Designing a minibinder for a Gilsonvirus tail assembly chaperone

The starting design is an 82-residue, three-helix minibinder that lies against the helices of a Gilsonvirus tail assembly chaperone, possibly a single domain of that protein.

Target sequence: MVEITAEQEKQSRDFVKAATLLAVHVHAVNEAIALNDMDLLKGSVEFGTEFSQKILAQVPEDIQMEVMLEVLAGAMGL

Starting design: SSDEYEARYQRVMAEASQGGLSEEEKEQLIIEALRILSDQIYELIKKAKEAMAKGDKEKADEYVQKLARAALRHIFLGQLLQ

Predicted complex (target, then binder):
Amino acid sequence: MVEITAEQEKQSRDFVKAATLLAVHVHAVNEAIALNDMDLLKGSVEFGTEFSQKILAQVPEDIQMEVMLEVLAGAMGL
Amino acid sequence: SSDEYEARYQRVMAEASQGGLSEEEKEQLIIEALRILSDQIYELIKKAKEAMAKGDKEKADEYVQKLARAALRHIFLGQLLQ
Repeated sequence: MVEITAEQEKQSRDFVKAATLLAVHVHAVNEAIALNDMDLLKGSVEFGTEFSQKILAQVPEDIQMEVMLEVLAGAMGL
Repeated sequence: SSDEYEARYQRVMAEASQGGLSEEEKEQLIIEALRILSDQIYELIKKAKEAMAKGDKEKADEYVQKLARAALRHIFLGQLLQ
């Protein structure tokens, strides 16, 4: 059994806070999709760069690389 | 459920990886994947918060790990639309 330290608890709270900000960005992207507005969709993705950076910084780098390679393989047929 | 969204996501991405698709067909599959990931993210945030409120550390950690993967997928797929 692994005890959660005060530092691990802070990291979990920081991740949930970042995930809440992510939910706002995800909602904006969904609204652009529902409106079938590709310009708004691309703008919403670009505007979310700050939230993306905050979320990426909280995830271990090896997990970030694993997911990036998974998405590229799927989306590009690699 | 998150597992159902995961299965749907994997099917859409498998279809997107097929040869013979136009750029528009791939774009629409990426948009469908983003839609699925959005629902998965909403559910995982809810489940992580519920597990934390119950003090269920093991479940909270499980949902947070799944949420991190879903969020990264959404970010990376969004970048591919640029």

Binder helix 1 touches target G74 and A75, helix 2 runs along target A19 to M38, and helix 3 spans a largely hydrophobic surface from target F15 to V71. All structures and shifts in binding described here are computed, not measured. Each variant changes the template, the best binder so far, and is compared with it.

What does R69K+L81A do, given that binder R69 forms a salt bridge with target E66 and L81 rests on target L41? Predicted binding is much weaker. No reliable pose emerges to explain why, though lysine keeps the charge while alanine gives up most of a hydrophobic side chain.

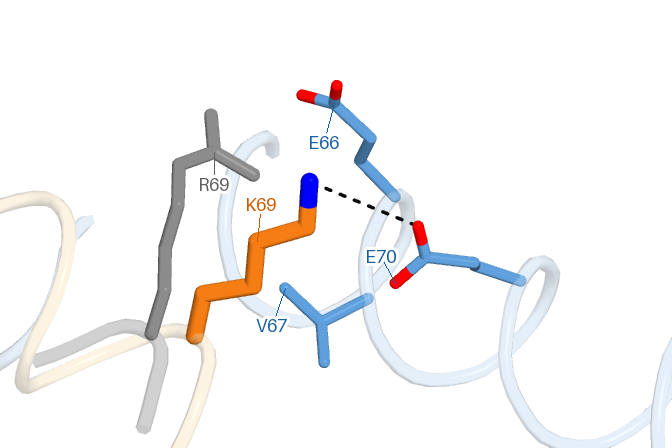
R69K near target E66, V67 and E70, with the old side chain gray, the new one orange and target residues blue. These views use one predicted model apiece and draw its polar contacts as dashes; the text goes by what most predictions agree on, which may be fewer bonds.

Binder S38 hydrogen-bonds to target N30, and I45 lies against target A19. How does S38V+I45F fare? It is predicted to bind far more weakly. The complex cannot be modelled with confidence, so a lost hydroxyl and crowding by the ring are only possible causes.

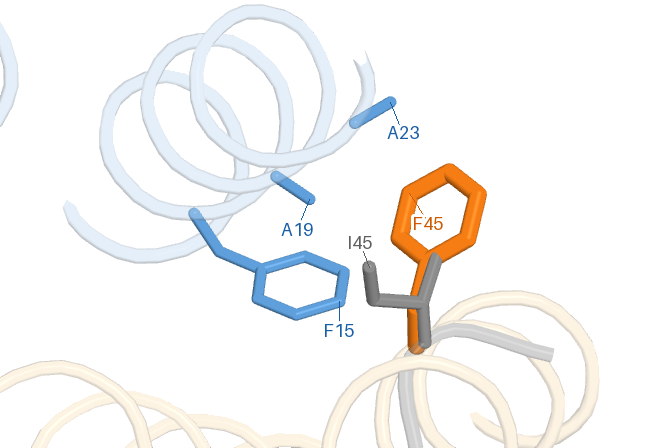
I45F near target F15, A19 and A23.

What about Y42F+H74F, where binder Y42 touches target V26, and H74 target V26 and V29? Predicted binding is much stronger, and this becomes the template. F42 meets target A23, V26 and H27, while F74 keeps both valines. Binder K49, M52 and K57 gain target T20, R13 and E9 respectively, although contacts with target L22 and L56 are lost. Less polar rings probably suit the valine patch, but neither change can be credited alone.

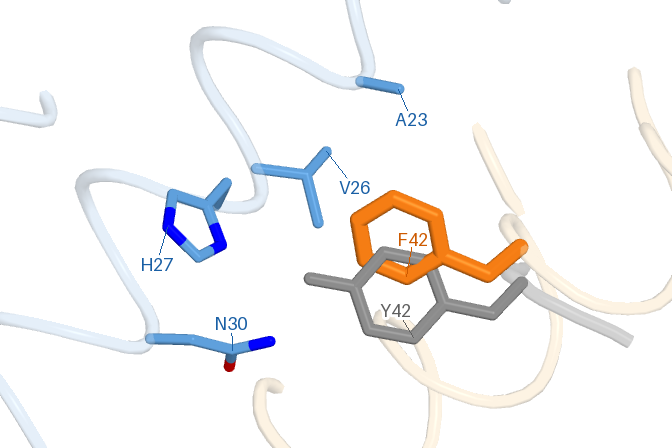
Y42F near target A23, V26, H27 and N30.

Binder R73 pairs with target E70 and leans on V71, while I75 contacts target S52 and I55. What follows from R73V+I75N? The pair is expected to hurt greatly. There is no trustworthy pose, but removing a charge partner and putting an amide in a packing position could both be costly.

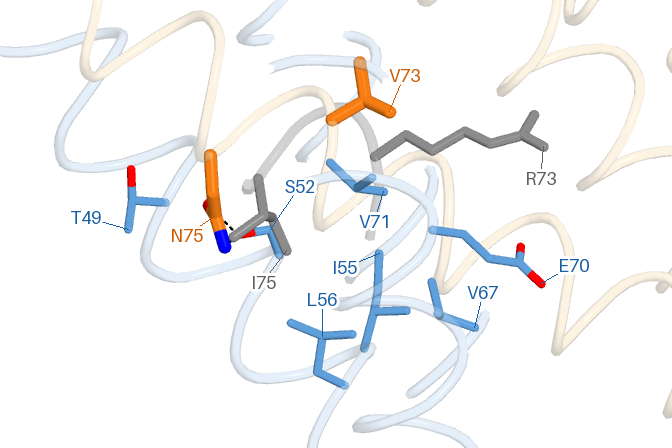
I75N and R73V near target S52, I55, E70 and V71.

Binder A68 touches target F15. What is the effect of A68I? The variant is predicted to bind more tightly and takes over as template. Isoleucine keeps target F15 and also reaches V59, apparently filling hydrophobic space that alanine leaves open.

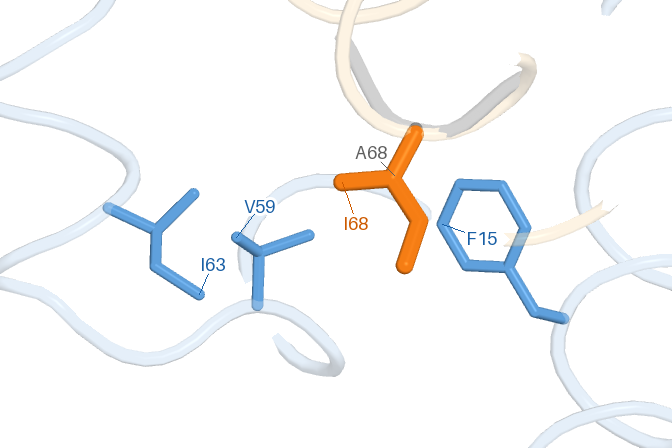
A68I near target F15, V59 and I63.

How does A71R+Q82H compare, when binder A71 only grazes target F15, L22 and I55, and Q82 lies on target V45 and E46? Predicted binding is weaker. R71 reaches target V26 and I55, H82 keeps only target E46, and binder V64, L67 and L72 each lose a contact. A long, charged side chain may fit poorly in these hydrophobic surroundings.

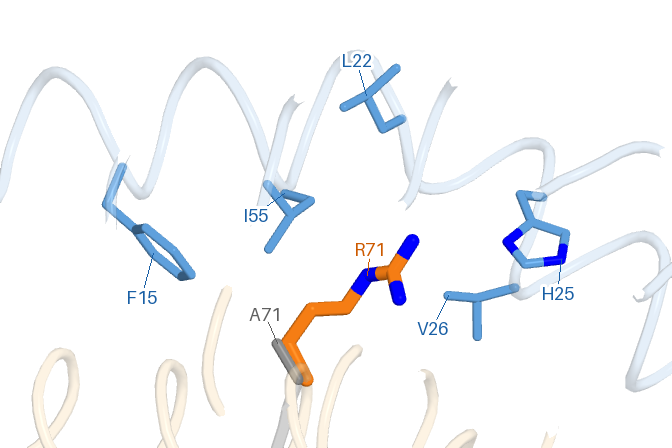
A71R near target F15, L22, V26 and I55.

Binder R69 now bridges to target E66 and E70, and F76 nestles among target L56, Q64, V67, M68 and V71. Where does R69M+F76Q lead? It is predicted to be neutral, so the template stays. M69 trades the salt bridges for target V67, and Q76 retains target M68 and V71. Neither the charge nor the ring seems essential, unless the changes offset each other.

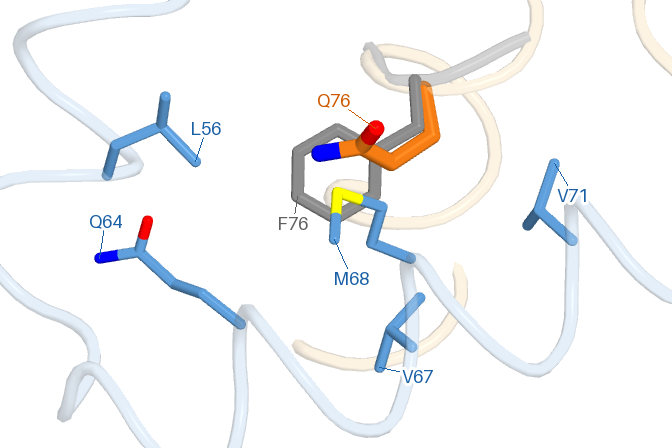
F76Q near target L56, Q64, V67, M68 and V71.

What of K57R+I75V, with binder K57 touching target I4 and pairing with E9, and I75 on target S52 and I55? This is predicted to be deleterious. R57 keeps the salt bridge but packs less on target E9, and V75 swaps target I55 for L56. Even these conservative changes may loosen the fit.

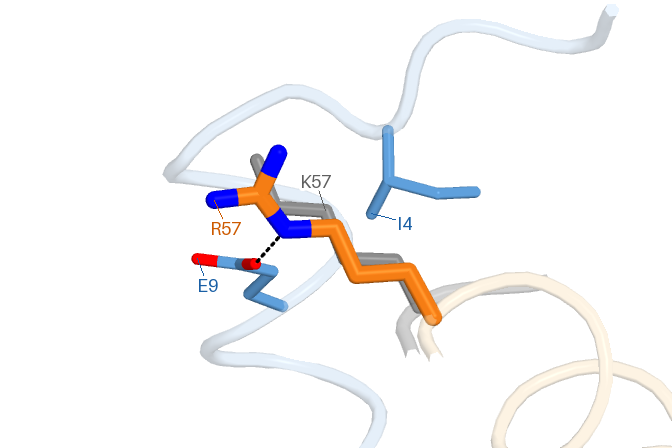
K57R near target I4 and E9.

Binder D61 sits against target I4, and V64 against target S12 and F15. What does D61E+V64F bring? Predicted binding is far weaker. E61 hydrogen-bonds to target S12, F64 keeps valine's partners, and binder M52 loses target S12. The ring may be too bulky, but the contacts leave so large a drop unexplained.

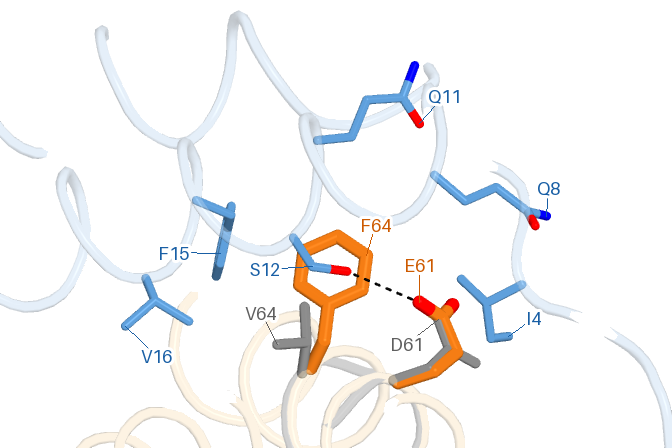
V64F and D61E near target I4, S12 and F15.

How is L67F+L80V received, where binder L67 covers target F15 and A19, and L80 touches target L72? It is expected to hurt badly. F67 adds target L22 and V80 moves to target A75, but binder K49 loses target V16 and its hydrogen bond to T20. The ring may push the neighboring helix out of place.

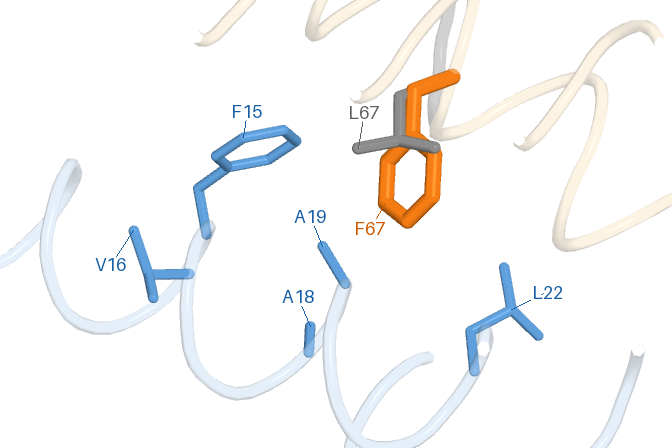
L67F near target F15, A19 and L22.

And L80F+Q82V, starting from binder L80 on target L72 and Q82 on target V45 and E46? The variant is predicted to bind more weakly. V82 keeps the same partners, while F80 shifts to target A75 and M76 and binder I30 loses target A75. Perhaps the ring displaces existing packing.

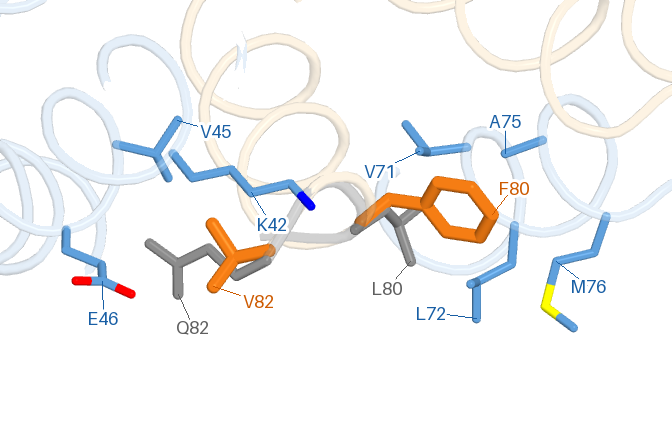
L80F and Q82V near target V45, E46, L72, A75 and M76.

Binder I68 spans target F15 and V59. What does I68V do? Predicted binding is about the same, and isoleucine stays. Valine reaches both partners, so a branched hydrophobic side chain of either size seems sufficient.

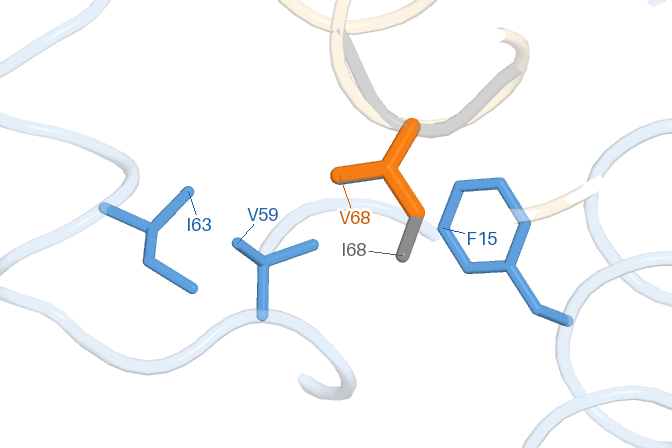
I68V near target F15, V59 and I63.

What happens with L67Y, again replacing the leucine on target F15 and A19? Predicted binding is much weaker. Tyrosine adds target L22, but binder K57 loses target I4 and its salt bridge with E9. Since this change stands alone, it supports the idea that a ring here disturbs the wider interface.

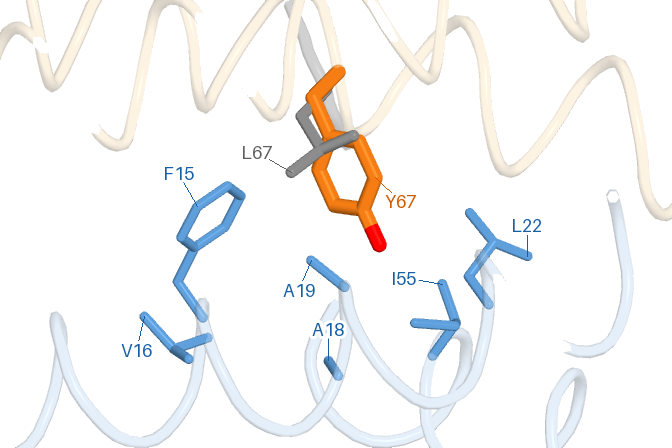
L67Y near target F15, A19, L22 and I55.

Binder E27 touches target M38, and L77 target V71. How does E27S+L77V turn out? It is predicted to be neutral and is not kept. S27 hardly reaches target M38, V77 still meets target V71, and other contacts come and go. Both positions appear to tolerate shorter side chains.

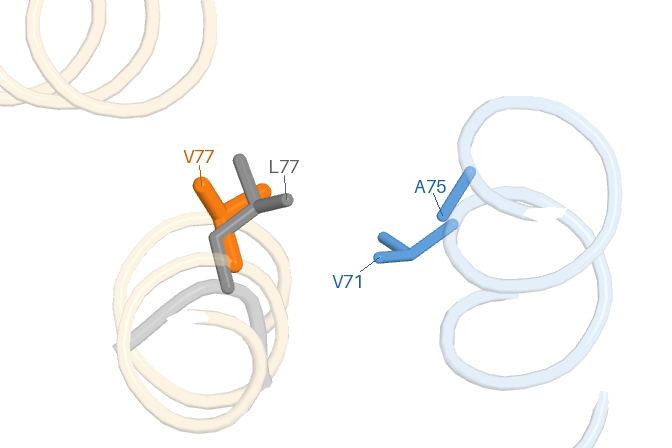
L77V near target V71 and A75.

What comes of F76G, which removes the ring lying among target L56, Q64, V67, M68 and V71? The change is predicted to be deleterious. Glycine merely brushes target M68 and V71. Because glutamine was tolerated alongside R69M, the likely cost is an empty space or a floppier helix, more than lost aromatic character.

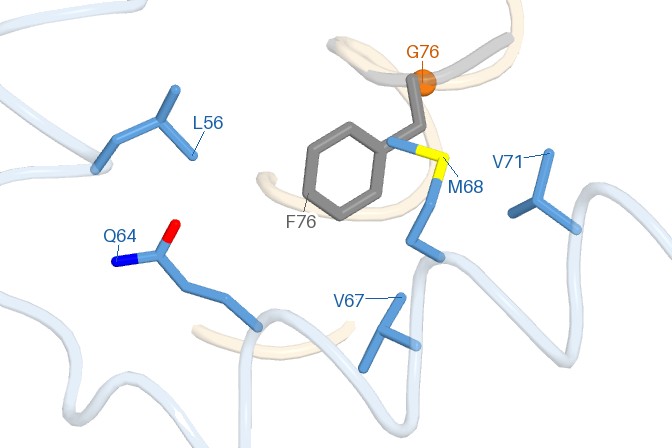
F76G near target L56, Q64, V67, M68 and V71.

Binder D61 touches target I4, while G78 scarcely reaches target V45. What does D61H+G78E do? It is expected to help, and becomes the template. H61 stays on target I4, and E78 hydrogen-bonds to target H25 and packs against H25 and V45, though binder L80 loses target L72. Glutamate plausibly fills a gap and steadies the helix, but histidine may contribute too.

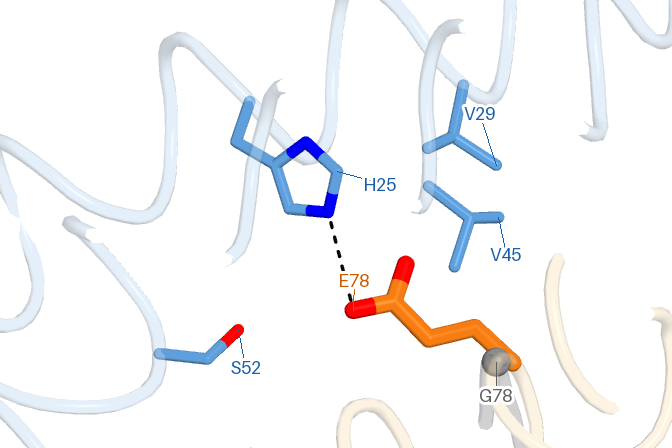
G78E near target H25, V29, V45 and S52.

With binder L67 on target F15 and A19, and E78 on target H25 and V45, how does L67M+E78T fare? Predicted binding is weaker. M67 adds target V16, while T78 keeps target V45 but loses H25. Either that loss or methionine's different shape could be responsible.

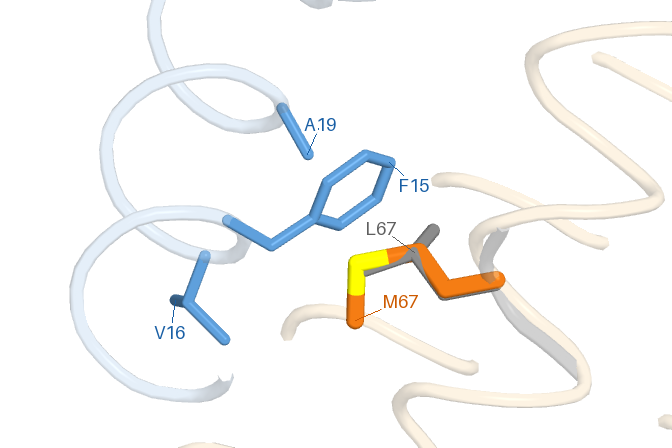
L67M near target F15, V16 and A19.

What about I75G+E78K, where binder I75 meets target S52 and I55, and E78 bonds to target H25? It is predicted to bind more weakly. K78 hydrogen-bonds to target H25 and S52, but G75 has only a faint contact with target L56, and binder S38 loses its hydrogen bond to target N30. Lost packing may outweigh the new polar contacts, though the charge reversal could also matter.

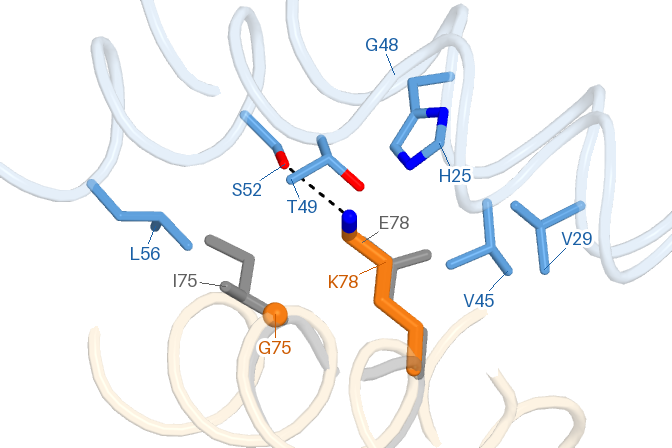
E78K and I75G near target H25, V45, S52 and L56.

Binder I68 still touches target F15 and V59. What does I68V do on this template? Again it is predicted to be neutral, and isoleucine remains. Valine holds both contacts, suggesting that the extra carbon adds little.

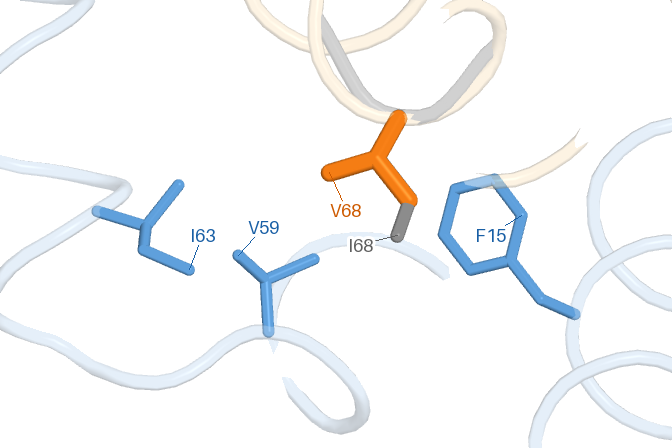
I68V near target F15, V59 and I63.

The best design overall carries Y42F+D61H+A68I+H74F+G78E. It is predicted to bind much more tightly than the start, with a confidently modelled interface.

Final design: SSDEYEARYQRVMAEASQGGLSEEEKEQLIIEALRILSDQIFELIKKAKEAMAKGDKEKAHEYVQKLIRAALRFIFLEQLLQ

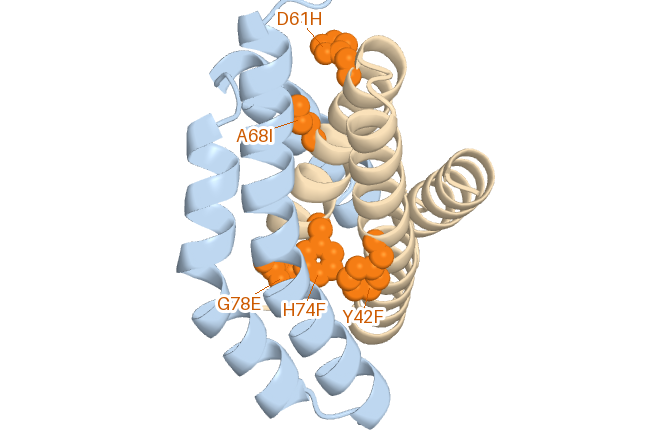
The final complex, with the target pale blue, the binder pale orange and side chains that differ from the start as orange spheres.

For this target, the predictions favor closely fitted hydrophobic side chains: phenylalanines at binder 42 and 74 around target V26, isoleucine or valine at 68 between target F15 and V59, and leucine at 67 over target F15 and A19. They also favor glutamate at binder 78 beside target H25, together with histidine at 61. Binder I75 and the polar links from S38, K49, K57 and R73 to target N30, T20, E9 and E70 look worth keeping, although none was tested alone. Binder 27, 69 and 77 appear more forgiving.

The clearest things to avoid are an aromatic ring at binder 67 and glycine at 76. Paired changes also cast suspicion on rings at binder 45, 64 and 80, arginine at 71 and alanine at 81. Added bulk is predicted to pay where it fills a gap without dislodging contacts elsewhere.